Client: What surface of the target does this antibody Fv cover?

Consultant: A patch of helices and neighbouring loops, with both nonpolar and charged side chains, on a predicted bacterial Fe-Mo cluster-binding protein of the NifX family. Every structure and outcome here is computed, not measured in an assay.

Client: The target sequence is: MKIAISTSGTTLEADLDKRFGRAEKFVIYDLEKDTFEVIDNTQNLNLPQGAGIQAGKTIAGSGAGAIITGHVGPKAYTTLNSADIDIYFAEGGTIKSLVEDFKNNKLTKAEGPDKEGHWS

The starting binder is: VH: QVQLVQSGAEVKKPGASVKVSCKASGYTSGSKKVNWMRQAPGQGLEWMGWIVLDFPVKTYADKFQGRVTFTLDTSISTAYMELSRLRSDDTAVYYCARPRFKSRDVESYWGQGTLVTVSS VL: DVVMTQSPLSLPVTLGQPASISCRSSQSLYYYDGKDRLHWYLQKPGQSPQLLIYLASNRASGVPDRFSGSGSGTDFTLKISRVEAEDVGVYYCMQYYSSSITFGQGTKLEIK

This is the structural model for those sequences.
């Protein structure tokens, strides 16, 4: 299984970018191989609107089953949810620490935009 | 109630194309992913890929890459699978389905199947 | 690419007797949420496949309690405690651990 993490850097020591659609890059981490690749998202930074939808499509095409980020708007949430991509919110940390937090079930799964859901 | 209704059986010649429709009706929450499978006579199930009903994010199985195209018409909640350059070994029943993989409460729904026969 | 291997491929059973089907994956299906991404389907003659067991051990709605699933990681088992005539068909295990789906070859259950 692969997970995606929004960031502005290119290494596991890079920090989380809490913005989803406007993050410069995504790290796609392979949990089985403990390897990663970096996907550039800078083409979407200049969009006047729809950056979250385009980022959601990028993550869906990457083969990731989950995204770790700080904020997801309603349209981005709908895009990710429609593609069966789980959303986990984090307040910060390095990509390395967030991968460990995900492996240890320390992250909260979102049930809606910007908030943990109250319904299941 | 949720239903997936597929187009009727088709007979095609080698080298032609076929387009199978899958209309979703009834209310569905959560995932809008539609999977396509096929089953040759007397054989097992084979996954062909998926498309999201709300927007054209899609994945093709490697075996079908370059021959299969998934499309959608969101105004009528219909997904389409088109398979080109047909061969006799493409004779199969083709299914659309919304299998449950990540949800705690979603039922699995399959279309009734569409027999495609490829013969000279 | 995850390979799913079922055994047996053909399973003739006397009515009222138990049946057991094995499924093995080429890699672990254990997900970090503590659940195995392994599912069981039954395709009755002339019908579309129907879900029996999801996440290794949970019965789908309307599935009789004579069906049970067990196992974890790479080795999974479907059991039928007492086979009934309506249980005839082909049983498939299926994984959706990554971005792709893989089915086992199928096990054809017949009443002998």
């Amino acid at each position: 299984m692969k997970i995606a993490i929004s960031t502005s850097g290119t290494t596991l020591e890079a920090d989380l970018d809490k913005r989803f659609g406007r993050a410069e890059k995504f790290v796609i981490y392979d949990l089985e191989k403990d390897t990663f690749e970096v996907i550039d998202n800078t083409q979407n930074l200049n969009l006047p609107q729809g950056a979250g939808i385009q980022a959601g499509k990028t993550i869906a095409g990457s083969g990731a089953g989950a995204i770790i980020t700080g904020h997801v708007g309603p349209k981005a949430y709908t895009t990710l949810n429609s593609a069966d991509i789980d959303i986990y919110f984090a307040e910060g940390g390095t990509i390395k620490s967030l991968v460990e937090d995900f492996k240890n079930n320390k992250l909260t799964k979102a049930e809606g935009p910007d908030k943990e859901g109250h319904w299941s | 109630q949720v239903q997936l209704v597929q187009s009727g059986a088709e007979v095609k010649k080698p080298g032609a194309s076929v387009k199978v429709s899958c209309k979703a009706s009834g209310y569905t929450s959560g995932s809008k992913k539609v999977n396509w499978m096929r089953q040759a006579p007397g054989q097992g199930l084979e996954w062909m890929g998926w498309i999201v009903l709300d927007f054209p994010v899609k994945t093709y199985a490697d075996k079908f890459q370059g021959r299969v195209t998934f499309t959608l018409d969101t105004s009528i909640s219909t997904a389409y699978m088109e398979l080109s350059r047909l061969r006799s070994d493409d004779t199969a029943v083709y299914y659309c389905a919304r299998p449950r993989f990540k949800s705690r409460d979603v039922e699995s729904y399959w279309g009734q199947g569409t027999l495609v026969t490829v013969s000279s | 690419d995850v390979v799913m291997t079922q055994s047996p491929l053909s399973l003739p059973v006397t009515l009222g007797q138990p049946a057991s089907i094995s499924c093995r994956s080429s890699q672990s299906l254990y997900y970090y949420d503590g659940k195995d991404r392994l599912h069981w389907y039954l395709q009755k003659p002339g019908q579309s496949p129907q879900l029996l067991i999801y996440l290794a051990s949970n019965r789908a709605s309307g599935v009789p309690d004579r069906f049970s699933g067990s196992g974890s990681g790479t080795d999974f088992t479907l059991k039928i405690s007492r086979v009934e005539a309506e249980d005839v068909g082909v049983y498939y295990c299926m994984q959706y651990y990554s971005s792709s789906i893989t089915f086992g070859q199928g096990t054809k259950l017949e009443i002998k």

Consultant: H: and L: mark the binder's heavy and light chains, and target residues have no prefix. Numbering is sequential along each chain, not by an antibody scheme.

Client: Will H:V52Y/H:D105P let the binder engage the target more strongly?

Consultant: No, far less strongly, by prediction. H:V52 in CDR-H2 rests against S82 and A83 on a target helix, while H:D105 in CDR-H3 has no steady contact. The variant cannot be placed reliably. Tyrosine may be too bulky there, or proline may distort its loop.

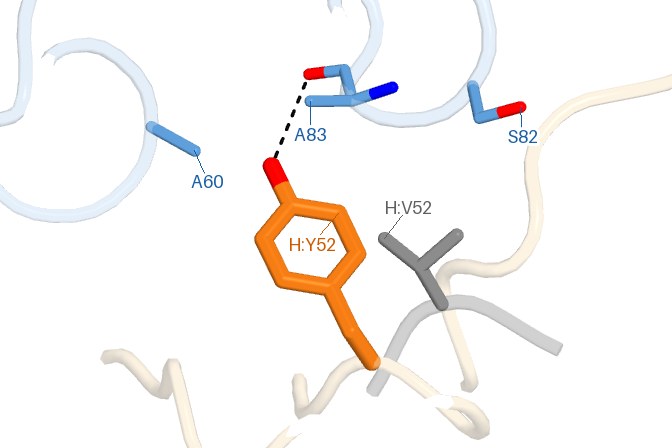
H:V52Y beside target A60, S82 and A83, with the old side chain gray, the new one orange and target residues blue. The close-ups each come from a single predicted structure, whose polar contacts are dashed; the text follows the consensus of the predictions, so the two can differ.

Client: Might H:W50I/H:F55L be expected to bind more poorly?

Consultant: Yes, much poorer binding is expected. In CDR-H2, H:F55 lies against K57 and T79, and H:W50 grazes A60. With both rings gone, no dependable binding geometry emerges. Smaller aliphatic groups may cover these helices poorly, though neither edit is isolated.

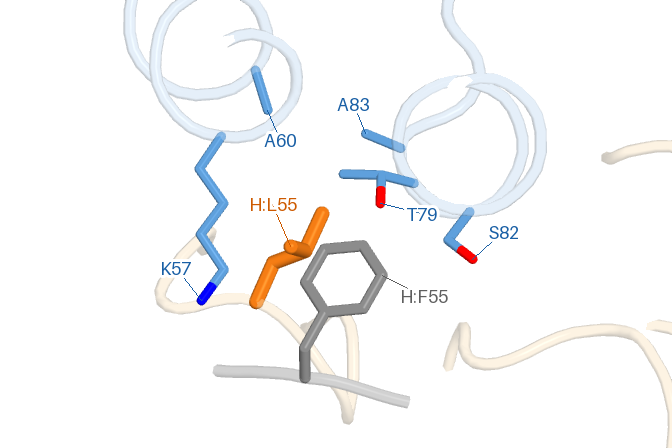
H:F55L with target K57, A60, T79, S82 and A83.

Client: Choose one label for H:F55V/L:Y31H: beneficial, detrimental, or neutral.

Consultant: Detrimental, strongly so in the prediction. H:F55 again loses its ring, and L:Y31, which touches M1 from CDR-L1, becomes smaller and more polar. The new contacts are uncertain, but both losses involving H:F55 suggest that its broad face matters.

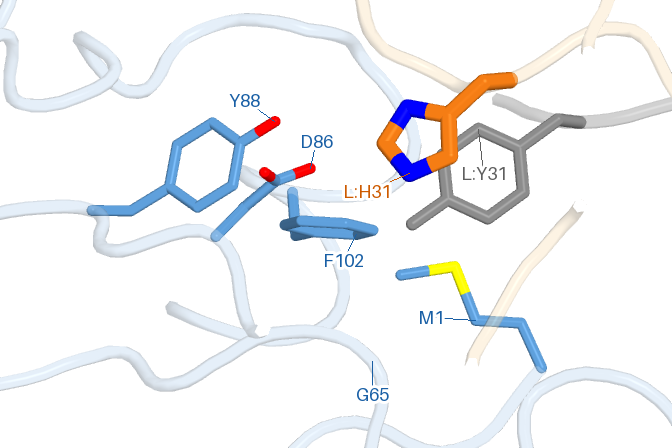
L:Y31H with target M1, G65, D86, Y88 and F102.

Client: Quick question: does H:V52Y/L:D33T make it bind better?

Consultant: No, it is predicted to bind worse, so the starting design remains the current lead. L:D33 in CDR-L1 only brushes N105, and the variant has no trustworthy placement. H:V52Y is the recurring suspect, perhaps crowding the helix at S82 and A83.

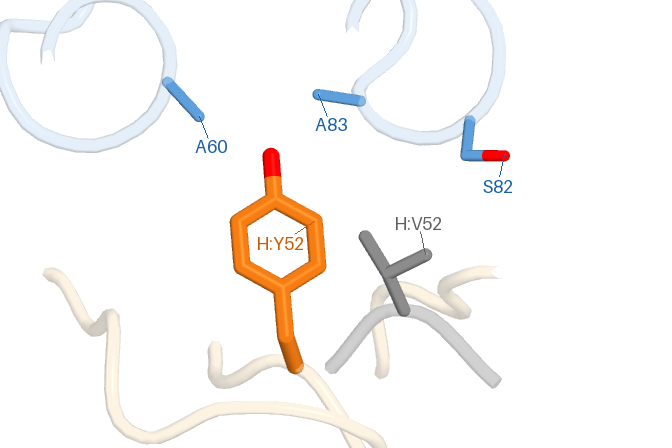
H:V52Y with target A60, S82 and A83.

Client: After L:S98D/L:S99P, does the binder attach better than before?

Consultant: Yes, it attaches better in the model and becomes the current lead. In CDR-L3, L:D98 reaches G65 where serine had no steady partner, and L:P99 skims G63 as serine did. Elsewhere, D84 trades a hydrogen bond from H:S31 for a salt bridge with H:R100. The pair may shift how the Fv sits, letting opposite charges meet.

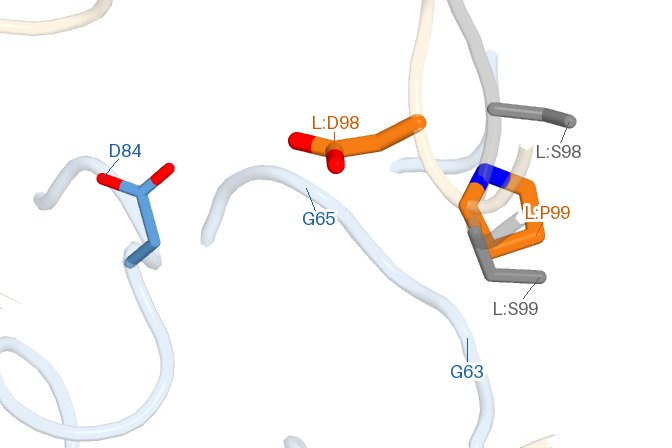
L:S98D/L:S99P with target G63, G65 and D84.

Client: Does L:Y31F/L:D33G leave binding unchanged?

Consultant: Yes, predicted binding is about unchanged, and neither edit is kept. L:F31 loses tyrosine's hydrogen bond to D86 but stays against M1 and adds F102. L:G33, like the aspartate, hardly reaches N105. The hydroxyl at L:31 looks dispensable when the ring remains.

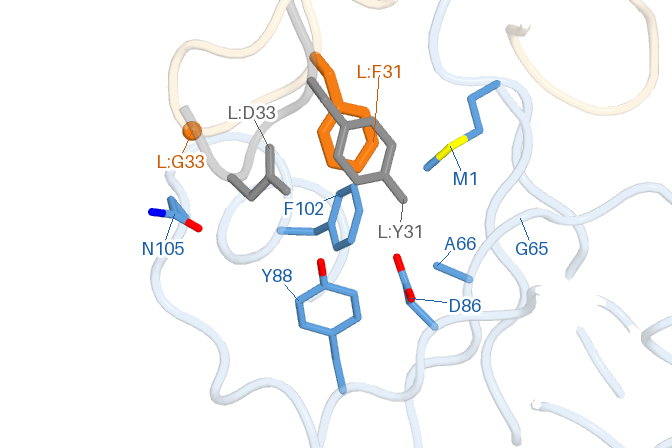
L:Y31F/L:D33G with target residues including M1, D86, F102 and N105.

Client: Will H:K32N/L:P99S let it engage more strongly?

Consultant: Yes, more strongly as computed, making this the current lead. In CDR-H1, H:N32 keeps lysine's backbone-to-backbone hydrogen bond with S82 and adds further hydrogen bonding and packing there. Restoring L:S99 gives up a faint touch on G63. H:R100 gains hydrogen bonding to N81 and L:R37 a salt bridge to D86, while H:F55 leaves S82 and L:Y97 leaves M1 and E32. A short amide plausibly suits this polar spot, but the reversion may contribute too.

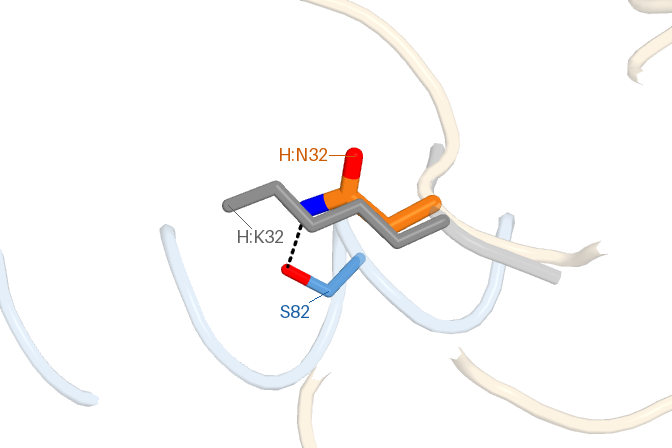
H:K32N with target S82.

Client: Might L:D33N/L:D98S be expected to bind more poorly?

Consultant: Yes, far poorer binding is expected. L:N33 still skirts N105 and K109, now Y88 too, and L:S98 touches M1 as aspartate does in the current lead. Farther off, H:S29 and H:R100 lose their hydrogen bonds to N81, although L:Y31 gains one to D86 and L:Y97 to E32. Losing N81 may matter; the local contacts explain little.

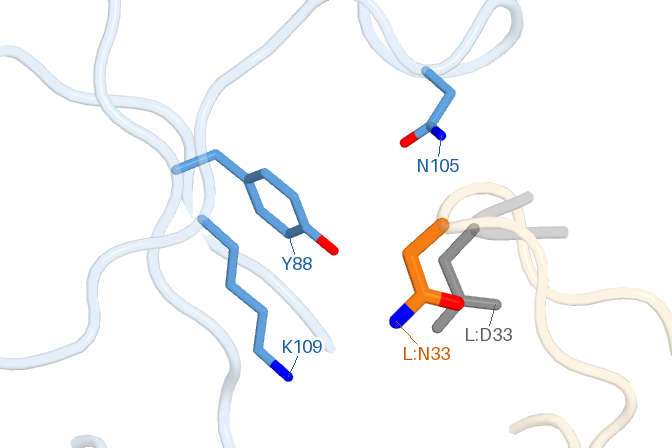
L:D33N with target Y88, N105 and K109.

Client: Is H:K102T/L:D98S beneficial, detrimental, or neutral?

Consultant: Neutral in the prediction, so the current lead stands. Threonine removes the CDR-H3 salt bridge from H:K102 to D86, H:S31 leaves D84, and L:S98 stays on M1. That bridge appears expendable. Since L:D98S is tolerated here, the previous loss may stem from L:D33N or that particular pairing.

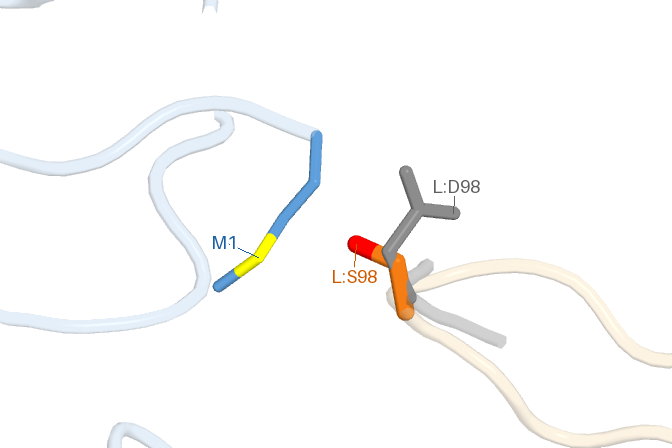
L:D98S with target M1.

Client: Does H:S31T/H:R104L make it bind better?

Consultant: No, modelled binding is far worse. Beforehand, H:S31 sits against D84 and H:R104 in CDR-H3 forms a salt bridge with E111; afterwards, the arrangement is too uncertain to read. Leucine cannot replace that charge pairing, though threonine's extra methyl could also interfere.

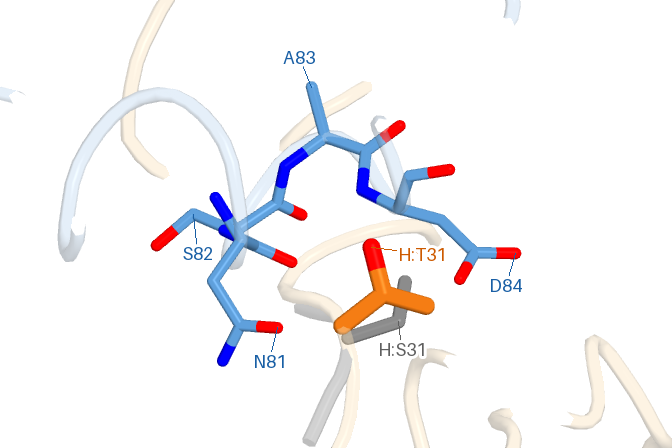
H:S31T, with the variant laid onto the earlier design's pose, beside target N81, S82, A83 and D84.

Client: After H:D105V/L:K35N, does it attach better than before?

Consultant: Yes, it is predicted to attach better, and this becomes the current lead. Neither position, in CDR-H3 and CDR-L1 respectively, steadily touches the target before or after. H:S31 even loses its contact with D84, and H:R100 its bond to the N81 backbone. Contacts do not explain the gain; altered loop shape is one possibility.

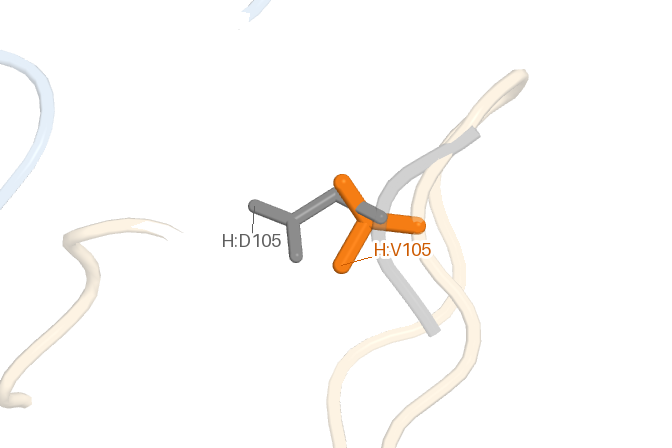
H:D105V, with no target residue close enough to draw.

Client: Does H:S103R/L:Y32K leave binding unchanged?

Consultant: No, predicted binding drops sharply. L:Y32 in CDR-L1 nestles among M1, L31, F102 and K103. Lysine keeps F102 and hydrogen-bonds to N105, but abandons the rest of that largely nonpolar patch. H:R103 puts a positive charge near K109, which serine only grazed. Either could hurt, and heavy-chain contacts with N81, A60 and G61 are also lost.

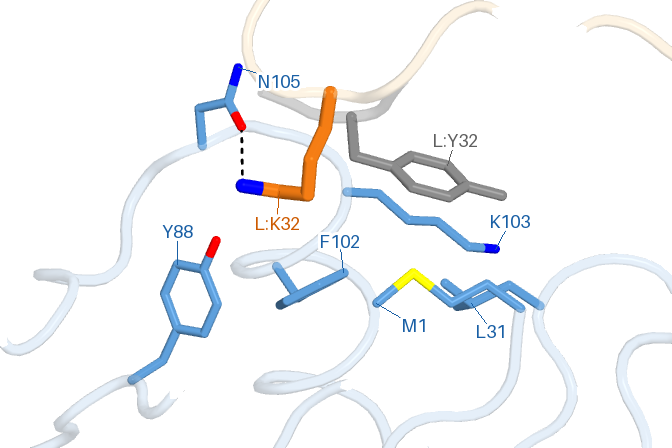
L:Y32K with target residues including M1, L31, F102, K103 and N105.

Client: Will L:Y32K/L:D36N let it engage more strongly?

Consultant: No, much less strongly in the model. L:K32 again swaps broad packing for F102 and N105, while L:36 has no steady contact either way. H:S29 loses N81, and H:F55 exchanges A60 for S82. The drop recurs without H:S103R, which points toward the missing tyrosine.

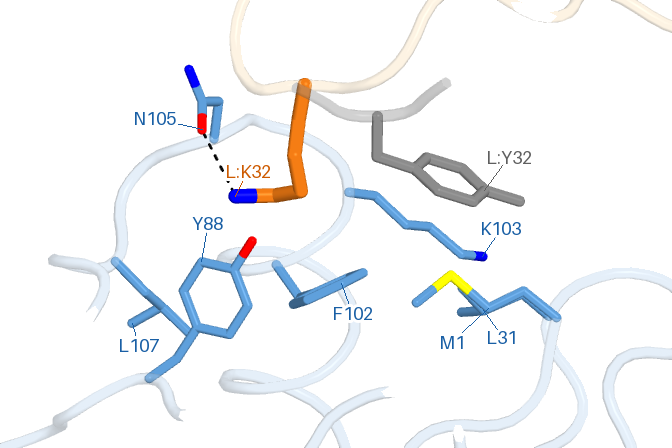
L:Y32K with target residues including M1, L31, F102, N105 and L107.

Client: Might H:P56G/L:Y32K be expected to bind more poorly?

Consultant: Yes, much poorer binding is expected. H:56 in CDR-H2 makes no lasting contact as proline or glycine. L:K32 hydrogen-bonds to N105 and the F102 backbone but loses M1, L31 and K103. Heavy-chain contacts with N81, A60 and G61 slip again, while others form at A83, D84 and D86. Across these pairings, new hydrogen bonds seem a poor substitute for the ring's packing.

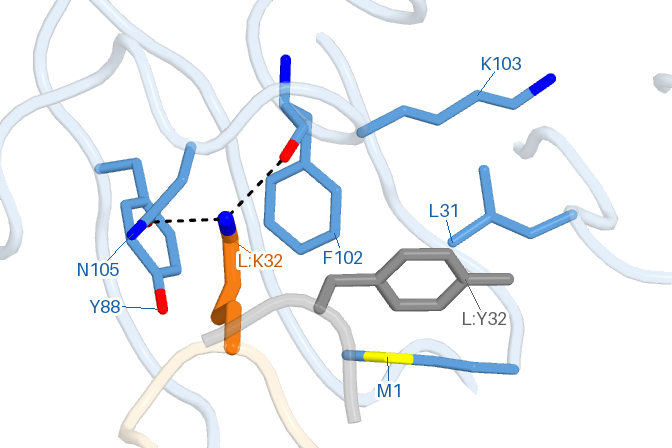
L:Y32K with target M1, L31, Y88, F102, K103 and N105.

Client: Choose a label for H:R104D/L:D33P: beneficial, detrimental, or neutral.

Consultant: Detrimental, as computed. H:D104 finds a salt bridge with K109 but faces E111, arginine's former partner, with a like charge. L:P33 settles closer against N105. Contacts elsewhere reshuffle, with H:F55 leaving A60 and H:V57 leaving G61. Charge reversal is a plausible cause, although proline's effect cannot be separated.

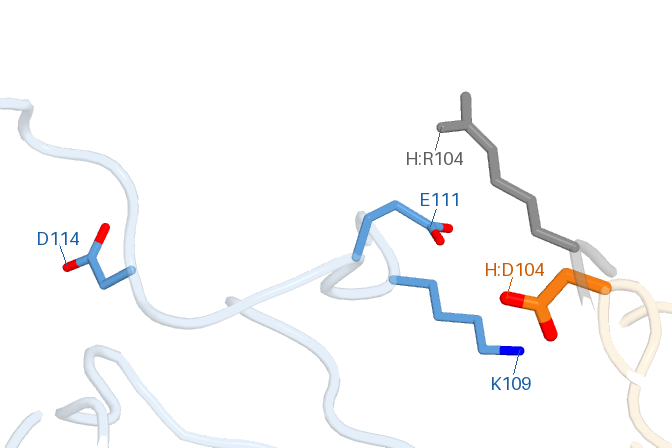
H:R104D with target K109, E111 and D114.

Client: Which design comes out best overall?

Consultant: The one carrying H:K32N/H:D105V/L:K35N/L:S98D. It is predicted to bind far better than the start, with moderate confidence in its interface.

Its sequence is: VH: QVQLVQSGAEVKKPGASVKVSCKASGYTSGSNKVNWMRQAPGQGLEWMGWIVLDFPVKTYADKFQGRVTFTLDTSISTAYMELSRLRSDDTAVYYCARPRFKSRVVESYWGQGTLVTVSS VL: DVVMTQSPLSLPVTLGQPASISCRSSQSLYYYDGNDRLHWYLQKPGQSPQLLIYLASNRASGVPDRFSGSGSGTDFTLKISRVEAEDVGVYYCMQYYDSSITFGQGTKLEIK

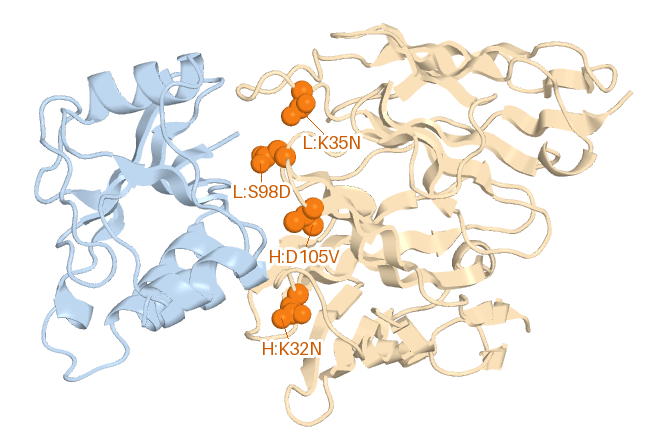
The whole final complex, with the target pale blue, the binder pale orange and side chains that differ from the start as orange spheres.

Client: What does this target want from a binder?

Consultant: The edits come in pairs, so preferences at single positions are inferences. Against the helices, the predictions favor compact H:V52 on S82 and A83, aromatic H:F55 across K57, A60, T79 and A83, and H:V57 on A60 and G61. Hydrogen bonds border that packing, from H:D54 and the H:N32 backbone to S82, and from the H:S29 backbone to N81.

They also favor positive partners for the acidic loop residues, H:R100 for D84 and H:R104 for E111, whereas the bridge from H:K102 to D86 seems optional. Around M1, they favor tyrosine at L:32 and either tyrosine or phenylalanine at L:31. L:D98, H:V105 and L:N35 accompany gains, though their separate roles are unclear.

The predictions argue against bulk at H:52, smaller aliphatic groups at H:55, lysine at L:32, losing arginine at H:104, and placing like charges beside K109 or E111.